User: How can a minibinder grip a surface where oily methionine and aromatic side chains sit among charged and polar ones? That is the problem posed by this DUF192 domain-containing protein from Paracoccus.

Target: MVEVSVEIADTPETRAQGLMFRRELQRGKGMLFIYETPQPVSFWMRNTLIPLDMIFIDARGEVRHVHTMARPLDETSIPGAAPGDVAPERLMVLEVPGGDAARLGIRPGMALSHPRLPQEAALSPCD

Starting binder: DDDGGATVEEDKDGNFVAILDDKHSAKAVPNDDDEDDDDEEKDVEYTVTLTKKKGDDVKEVELTKTLPRKLMRDYLEDLLINYAQ

The predicted pose of the binder on its target:
């Protein structure tokens, strides 16, 4: 079991702010972006000063894509779905310090348990 | 990053006003105006008000952000671009 302590970005405003200009993010901590409905997403590191791993999670809580070591200040768009993914919609995105996805063993196919997932569809429901 | 980058103006009091389009704007007001500032890289806490118009509805939301004054233009532009997405 892997636990990450998160700040929540669940409004358009908090998602827009994200982790811009943060100077540090401790290992085992992150920001969980939550969307109102599943949708394709993309992220960038513009004005982001620390390296991040990005973990893209669908409405069932399945990790569908992991982008590791996004470089600070990189303006390249990072899609939330690998090429050819026929189900590119994401409900949540977890950002953690660069290298933490590997350190914690987070990889595609793992299931998130979180109360903000629709529990009827969740692969790993809360109890 | 397109044709529609935000315009950002700073006034004499250190406030910033950013306008992306007719529906999205932001204003940043410094919370502590103790500006004995020989250090433009000093962190300043701002209250940032985001405004979104949808039809006749106007929504305003306040955020707090601490960063050097010199970075506020970049921050507000990207905030509005991300917010309008």
């Amino acid at each position: 079991m892997v636990e990450v302590s998160v700040e929540i970005a669940d409004t358009p405003e908090t998602r827009a702010q994200g982790l811009m200009f943060r100077r540090e993010l401790q290992r085992g901590k992150g920001m969980l972006f939550i969307y109102e409905t599943p949708q394709p997403v993309s992220f960038w590191m513009r004005n982001t000063l620390i390296p991040l791993d990005m973990i893209f999670i669908d409405a069932r809580g399945e990790v569908r894509h992991v982008h590791t070591m996004a470089r600070p200040l990189d303006e390249t768009s990072i899609p939330g779905a690998a090429p050819g993914d026929v189900a590119p919609e994401r409900l949540m995105v977890l950002e953690v310090p660069g290298g933490d996805a590997a350190r914690l063993g987070i990889r595609p196919g793992m299931a998130l348990s979180h109360p903000r997932l629709p529990q009827e569809a969740a692969l790993s429901p809360c109890d | 990053d397109d044709d529609g980058g935000a315009t950002v103006e700073e006034d004499k009091d250190g406030n910033f006003v950013a306008i992306l389009d007719d529906k999205h704007s932001a204003k940043a007001v410094p919370n502590d105006d103790d500006e004995d500032d020989d250090d433009e890289e000093k962190d300043v806490e701002y209250t940032v008000t985001l405004t979104k118009k949808k039809g006749d509805d106007v929504k305003e939301v306040e955020l707090t952000k601490t960063l050097p004054r010199k970075l506020m233009r970049d921050y507000l532009e990207d905030l509005l671009i991300n917010y309008a997405q």

Advisor: The target presents a helical stretch, including Glu13, Ala16 and Gln17, and loops bearing Met20, Phe21, Trp44, Arg46 and Asn47. The binder meets it with a helix and two strands. All structures and binding effects here are computed by structure prediction, not measured.

User: Each replacement is made in the binder, on the best design so far, the incumbent. Does predicted binding rise after changing lysine 65 to phenylalanine?

Advisor: No, it falls. From strand 5, Lys65 hydrogen-bonds to the backbone of target Met20, although it lies near the like-charged target Arg22. Phenylalanine cannot make that bond, which may matter here, but the design has no reliable docked position to inspect.

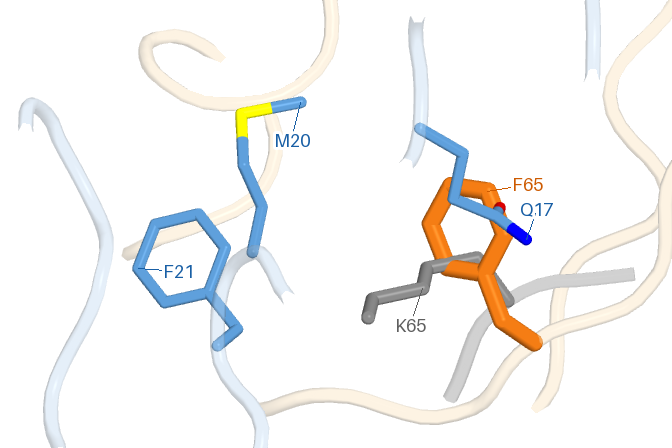
Lysine 65 to phenylalanine, overlaid on the earlier pose near target Gln17, Met20 and Phe21, with the old side chain gray, the new one orange and target residues blue. Dashes in these pictures mark polar contacts in a single prediction; a bond that most other predictions lack is treated as absent in the text.

User: How would you classify the predicted effect of leucine 79 to serine?

Advisor: Affinity-reducing. Leu79, on the binder's helix, rests against target Ala16, Gln17 and Met20. Small, polar serine probably leaves that patch uncovered, and the prediction no longer settles on a binding mode.

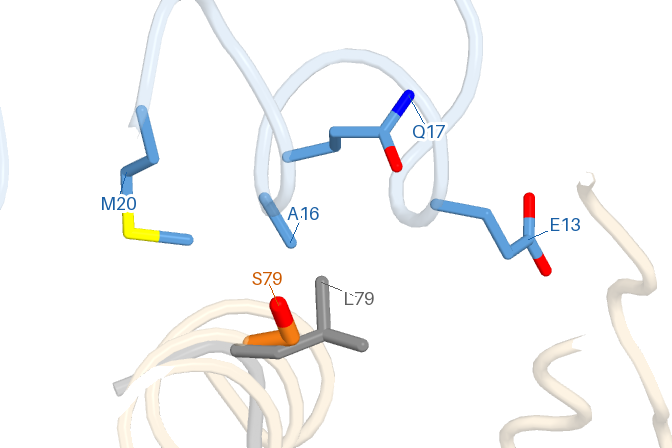
Leucine 79 to serine, overlaid on the earlier pose near target Ala16, Gln17 and Met20.

User: Would aspartate 43 to tryptophan with lysine 59 to asparagine leave predicted binding unaffected?

Advisor: No, it drops, and the docking becomes uncertain. Asp43 on strand 4 forms a salt bridge with target Arg23, while Lys59 on strand 5 only grazes target Glu13. Losing the bridge is a plausible cause, though neither replacement is tested alone.

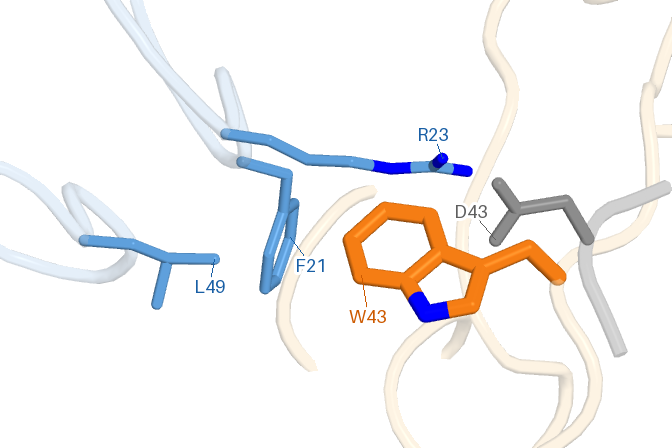
Aspartate 43 to tryptophan, with target Phe21, Arg23 and Leu49.

User: Where does valine 61 to alanine land relative to the incumbent?

Advisor: Far above it in predicted binding, making it the new incumbent. Both side chains touch target Glu13 from strand 5. Binder Leu63 now also reaches target Thr14, while binder Tyr83 loses its hydrogen bond to Glu13. Removing the branched side chain may let the strand settle more comfortably, but these contacts hardly explain so large a gain.

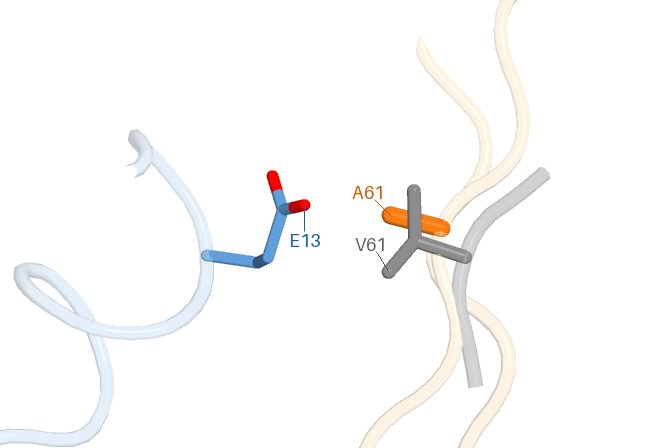
Valine 61 to alanine, beside target Glu13.

User: Tell me whether lysine 52 to glutamate with leucine 71 to phenylalanine gains or loses predicted affinity.

Advisor: It gains, and both replacements carry forward. Position 52 on strand 4 has no lasting target contact either way. Helix position 71 keeps touching target Phe21, while binder Tyr75 stops leaning on target Gln17 but retains their hydrogen bond. Ring-to-ring contact could help, as could the changed charge, and the two cannot be separated.

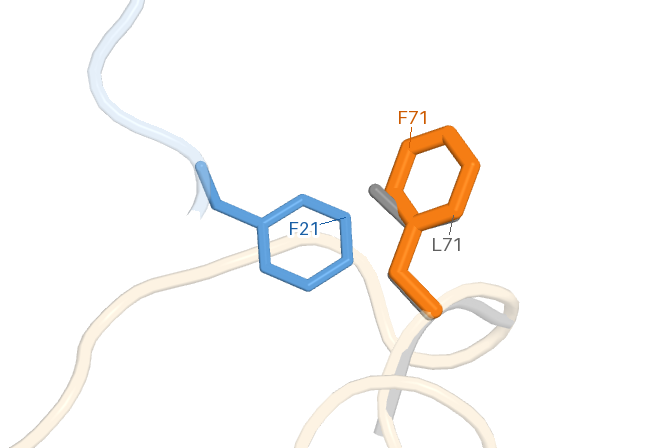
Leucine 71 to phenylalanine, beside target Phe21.

User: Does predicted binding rise with proline 68 to leucine, aspartate 74 to asparagine and aspartate 78 to phenylalanine?

Advisor: No, it falls sharply, leaving no dependable pose. In the incumbent, Pro68 merely brushes target Arg23, and Asp74 makes a backbone hydrogen bond to target Asn47. Asp78 touches target Met20, forms a salt bridge with Arg46 and hydrogen-bonds to Asn47. Phenylalanine offers nothing to those polar partners, so it is one suspect.

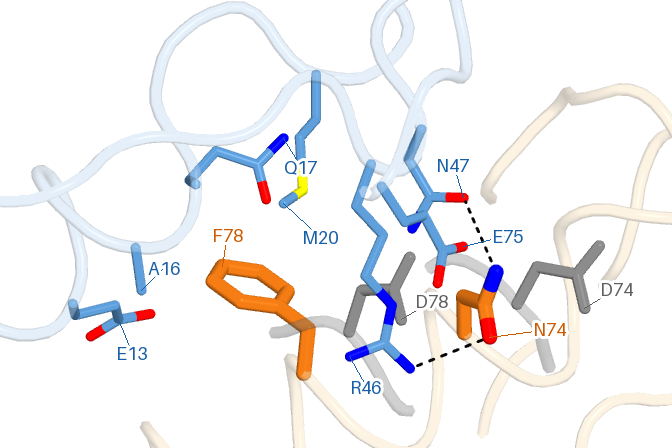
Aspartate 78 to phenylalanine and aspartate 74 to asparagine, with target Met20, Arg46 and Asn47.

User: Classify leucine 67 to aspartate, tyrosine 75 to phenylalanine and asparagine 82 to leucine, taken together.

Advisor: Strongly affinity-reducing in the prediction, with the binder's placement unresolved. Leu67 lies against target Phe21, an unwelcoming neighbor for a charge. Tyr75 hydrogen-bonds to target Gln17, and Asn82 to target Trp44 and the Ala16 backbone. Their replacements lack the groups needed for those bonds, so any of the three could contribute.

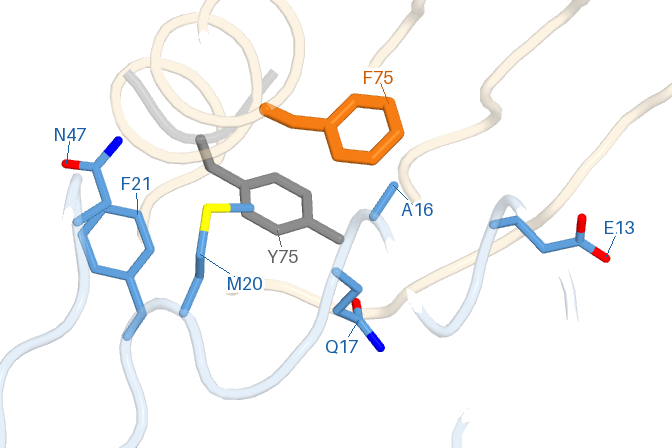
Tyrosine 75 to phenylalanine, overlaid on the earlier pose near target Gln17, Met20 and Phe21.

User: Is predicted binding unaffected by aspartate 43 to lysine, aspartate 78 to isoleucine and leucine 79 to valine?

Advisor: No, it drops steeply, and no convincing complex emerges. Lysine puts a positive charge where Asp43 originally pairs with target Arg23. Isoleucine cannot reproduce the polar bonds from Asp78 to target Arg46 and Asn47, and valine has less reach toward target Met20. Their individual costs are unknown.

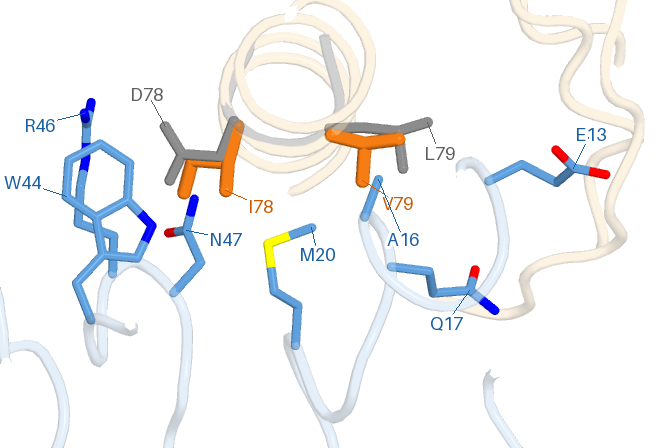
Aspartate 78 to isoleucine and leucine 79 to valine, overlaid on the earlier pose near target Met20, Arg46 and Asn47.

User: Where does leucine 79 to histidine with asparagine 82 to isoleucine land?

Advisor: Far below the incumbent, with no clear predicted docking. A polar ring replaces the leucine covering target Ala16 and Met20, and a hydrocarbon replaces the amide bonded to target Ala16 and Trp44. Both positions probably end up with chemistry unsuited to their neighbors.

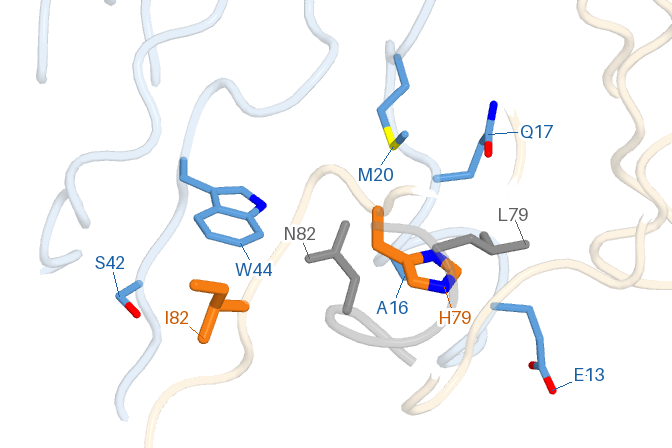
Leucine 79 to histidine and asparagine 82 to isoleucine, with target Ala16, Met20 and Trp44.

User: Does leucine 63 to phenylalanine gain or lose predicted affinity?

Advisor: It loses heavily. Leu63 on strand 5 fits against target Glu13, Thr14 and Gln17. A rigid ring may be hard to accommodate in this particular arrangement, though the pose is too uncertain to show a clash.

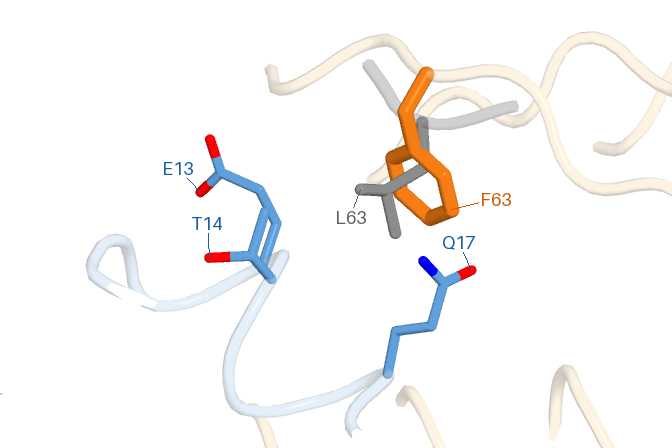
Leucine 63 to phenylalanine, overlaid on the earlier pose near target Glu13, Thr14 and Gln17.

User: Does predicted binding rise after lysine 65 to tyrosine, aspartate 78 to phenylalanine and asparagine 82 to aspartate?

Advisor: No, it falls a long way, without a trustworthy pose. Lys65's link to the target Met20 backbone is replaced, as are Asp78's links to target Arg46 and Asn47. Aspartate at 82 also cannot donate a hydrogen bond to the target Ala16 backbone as asparagine can. The loss may be shared among them.

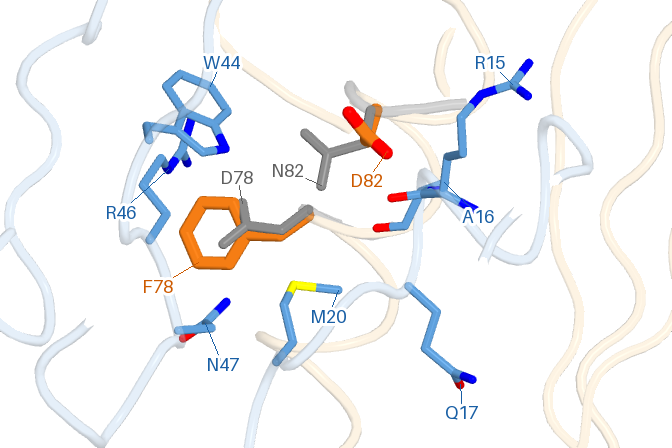
Aspartate 78 to phenylalanine and asparagine 82 to aspartate, overlaid on the earlier pose near target Ala16, Trp44, Arg46 and Asn47.

User: Classify the design combining aspartate 74 to phenylalanine, tyrosine 75 to phenylalanine and leucine 79 to isoleucine.

Advisor: Strongly affinity-reducing, as modelled, and its docking is undetermined. All three sit on the helix. The bond from position 74 to target Asn47 involves backbone and might survive, but Tyr75 loses the hydroxyl that engages target Gln17. Isoleucine, branching nearer the backbone than leucine, may also fit target Ala16 and Met20 less well.

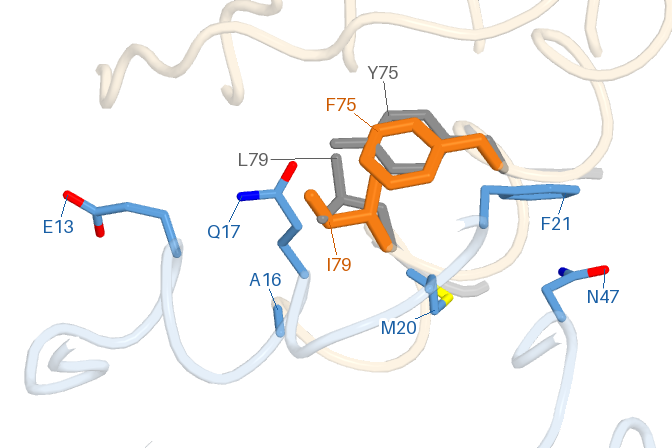
Tyrosine 75 to phenylalanine and leucine 79 to isoleucine, overlaid alongside target Ala16, Gln17, Met20 and Phe21.

User: Is it true that lysine 65 to phenylalanine, phenylalanine 71 to leucine and aspartate 78 to threonine leave predicted binding unaffected?

Advisor: No, it rises, and this becomes the incumbent. Phe65 trades the backbone hydrogen bond for contact with target Gln17 and Phe21, and the restored Leu71 still touches Phe21. Thr78 nestles against target Met20, Trp44 and Arg46, hydrogen-bonding to Arg46 and Asn47. Binder Glu77 takes over the salt bridge to Arg46.

Threonine's methyl and hydroxyl plausibly suit this mixed patch, but no replacement earns the credit alone. Phe65 lowers predicted binding in the starting design, so its effect seems to depend on its surroundings.

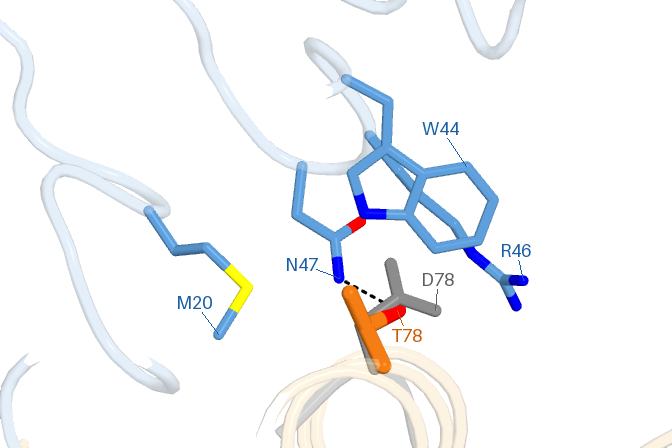
Aspartate 78 to threonine, with target Met20, Trp44, Arg46 and Asn47.

User: Where does leucine 63 to phenylalanine land against this incumbent?

Advisor: On par in predicted binding, so Leu63 stays. The ring keeps contact with target Gln17 but leaves Glu13, while binder Phe65 loses its contact with Gln17 and binder Tyr75 its hydrogen bond there. The contacts do not explain why a previously costly replacement is now tolerated.

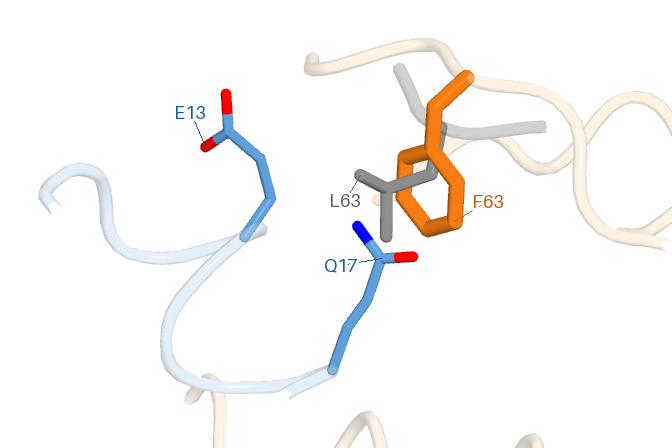
Leucine 63 to phenylalanine, with target Glu13 and Gln17.

User: Tell me whether isoleucine 81 to tryptophan gains or loses predicted affinity.

Advisor: It loses. Either side chain reaches from the helix to target Trp44, so the larger ring adds no new partner. Its bulk may be awkward, but the contacts reveal no clear cause.

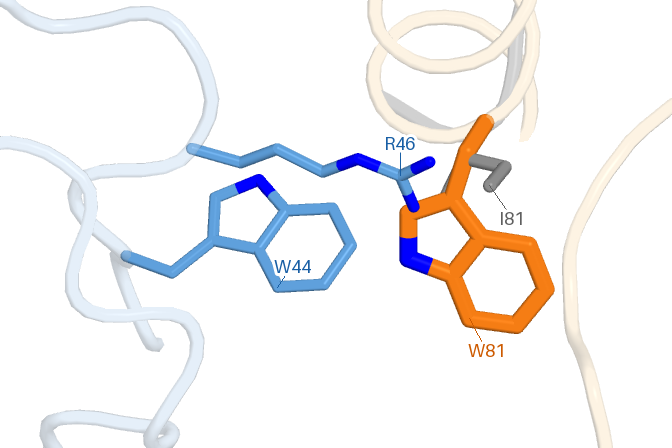
Isoleucine 81 to tryptophan, with target Trp44 and Arg46.

User: Does predicted binding rise after valine 17 to threonine, histidine 24 to phenylalanine and arginine 73 to lysine?

Advisor: No, it stays about flat, and the incumbent stands. These binder positions, on strand 2, strand 3 and the helix respectively, make no persistent target contact before or after, which fits the result.

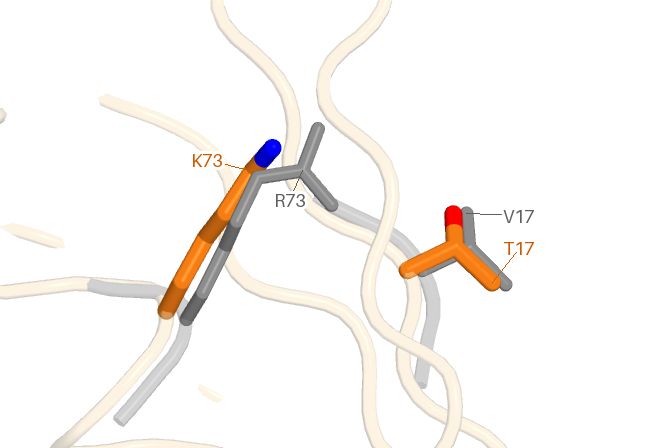
Valine 17 to threonine and arginine 73 to lysine, with no target residue close enough to draw.

User: Classify phenylalanine 65 to leucine, leucine 67 to tyrosine and leucine 71 to serine as one design.

Advisor: Strongly affinity-reducing, by prediction. All three original side chains surround target Phe21, and only position 67 still touches it. Leu65 just skims target Gln17, and Ser71 falls out of steady contact. A new salt bridge from binder Asp74 to target Arg46 apparently cannot make up for the lost hydrophobic cover.

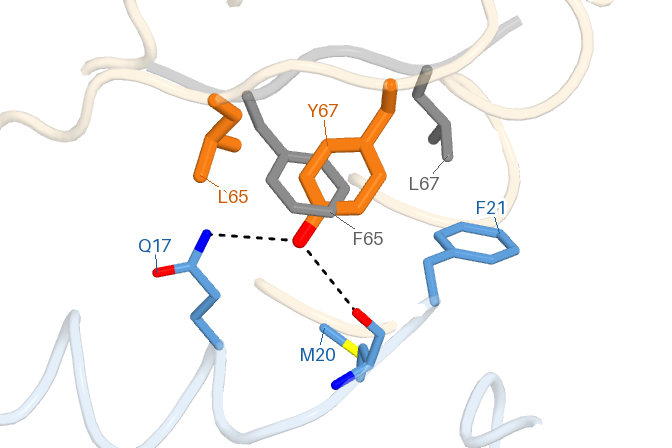
Phenylalanine 65 to leucine and leucine 67 to tyrosine, with target Gln17, Met20 and Phe21.

User: Would tyrosine 75 to phenylalanine alone leave predicted binding unaffected?

Advisor: No, it drops sharply. The ring still meets target Met20 and Phe21, but the hydrogen bond to target Gln17 disappears, and binder Phe65 slips off Phe21. Only a hydroxyl is removed, so that group probably helps organize this region. The bond alone may not be the whole explanation, since the design with Phe63 loses it at no apparent cost.

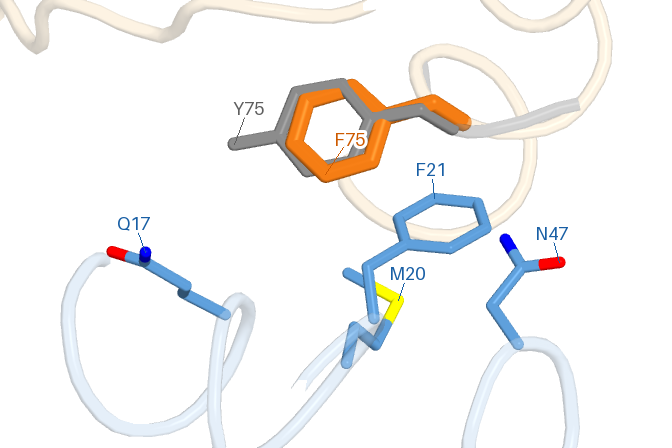
Tyrosine 75 to phenylalanine, with target Gln17, Met20, Phe21 and Asn47.

User: Where does the design with leucine 63 to phenylalanine, glutamate 77 to proline and leucine 79 to phenylalanine land?

Advisor: Far below the incumbent in the prediction, with no credible binding mode. Phe63 alone is tolerated here, which points toward the other replacements. Proline removes Glu77's salt bridge to target Arg46 and can distort a helix, while Phe79 may crowd target Ala16, Gln17 and Met20.

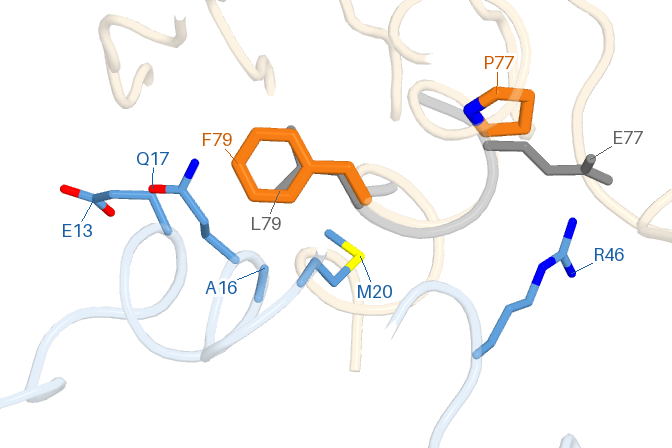
Leucine 79 to phenylalanine and glutamate 77 to proline, overlaid on the earlier pose near target Ala16, Gln17, Met20 and Arg46.

User: Which design is best overall, and what does this target want from a binder?

Advisor: The best carries lysine 52 to glutamate, valine 61 to alanine, lysine 65 to phenylalanine and aspartate 78 to threonine. It has a confidently modelled interface and far better predicted binding than the start.

Final binder: DDDGGATVEEDKDGNFVAILDDKHSAKAVPNDDDEDDDDEEKDVEYTVTLTEKKGDDVKEAELTFTLPRKLMRDYLETLLINYAQ

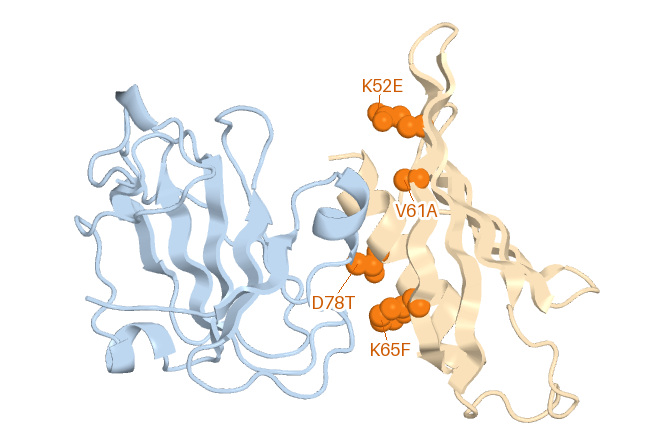
The final complex, with the target pale blue, the binder pale orange and side chains differing from the start as orange spheres.

The predictions favor hydrophobic cover around target Phe21, supplied by binder Phe65, Leu67 and Leu71, with tyrosine at binder 75 both joining that cluster and bonding to target Gln17. They favor leucine at binder 79 against target Ala16 and Met20, although only serine is tried there alone. Near target Glu13, they prefer a small alanine at binder 61, accompanied by Leu50, Leu63 and Tyr83.

Toward target Trp44, Arg46 and Asn47, the favored binder offers a compact hydrogen-bonding residue at 78, asparagine at 82, a moderate-sized isoleucine at 81 and a negative charge at 77.

The predictions discourage removing the Tyr75 hydroxyl, stripping the cover from target Phe21 and enlarging binder 81 to tryptophan. Purely hydrophobic side chains at binder 78 or 82 and proline within the helix also fare poorly, though only in combinations. Rings at binder 63 and 65 need judging alongside the rest of the design.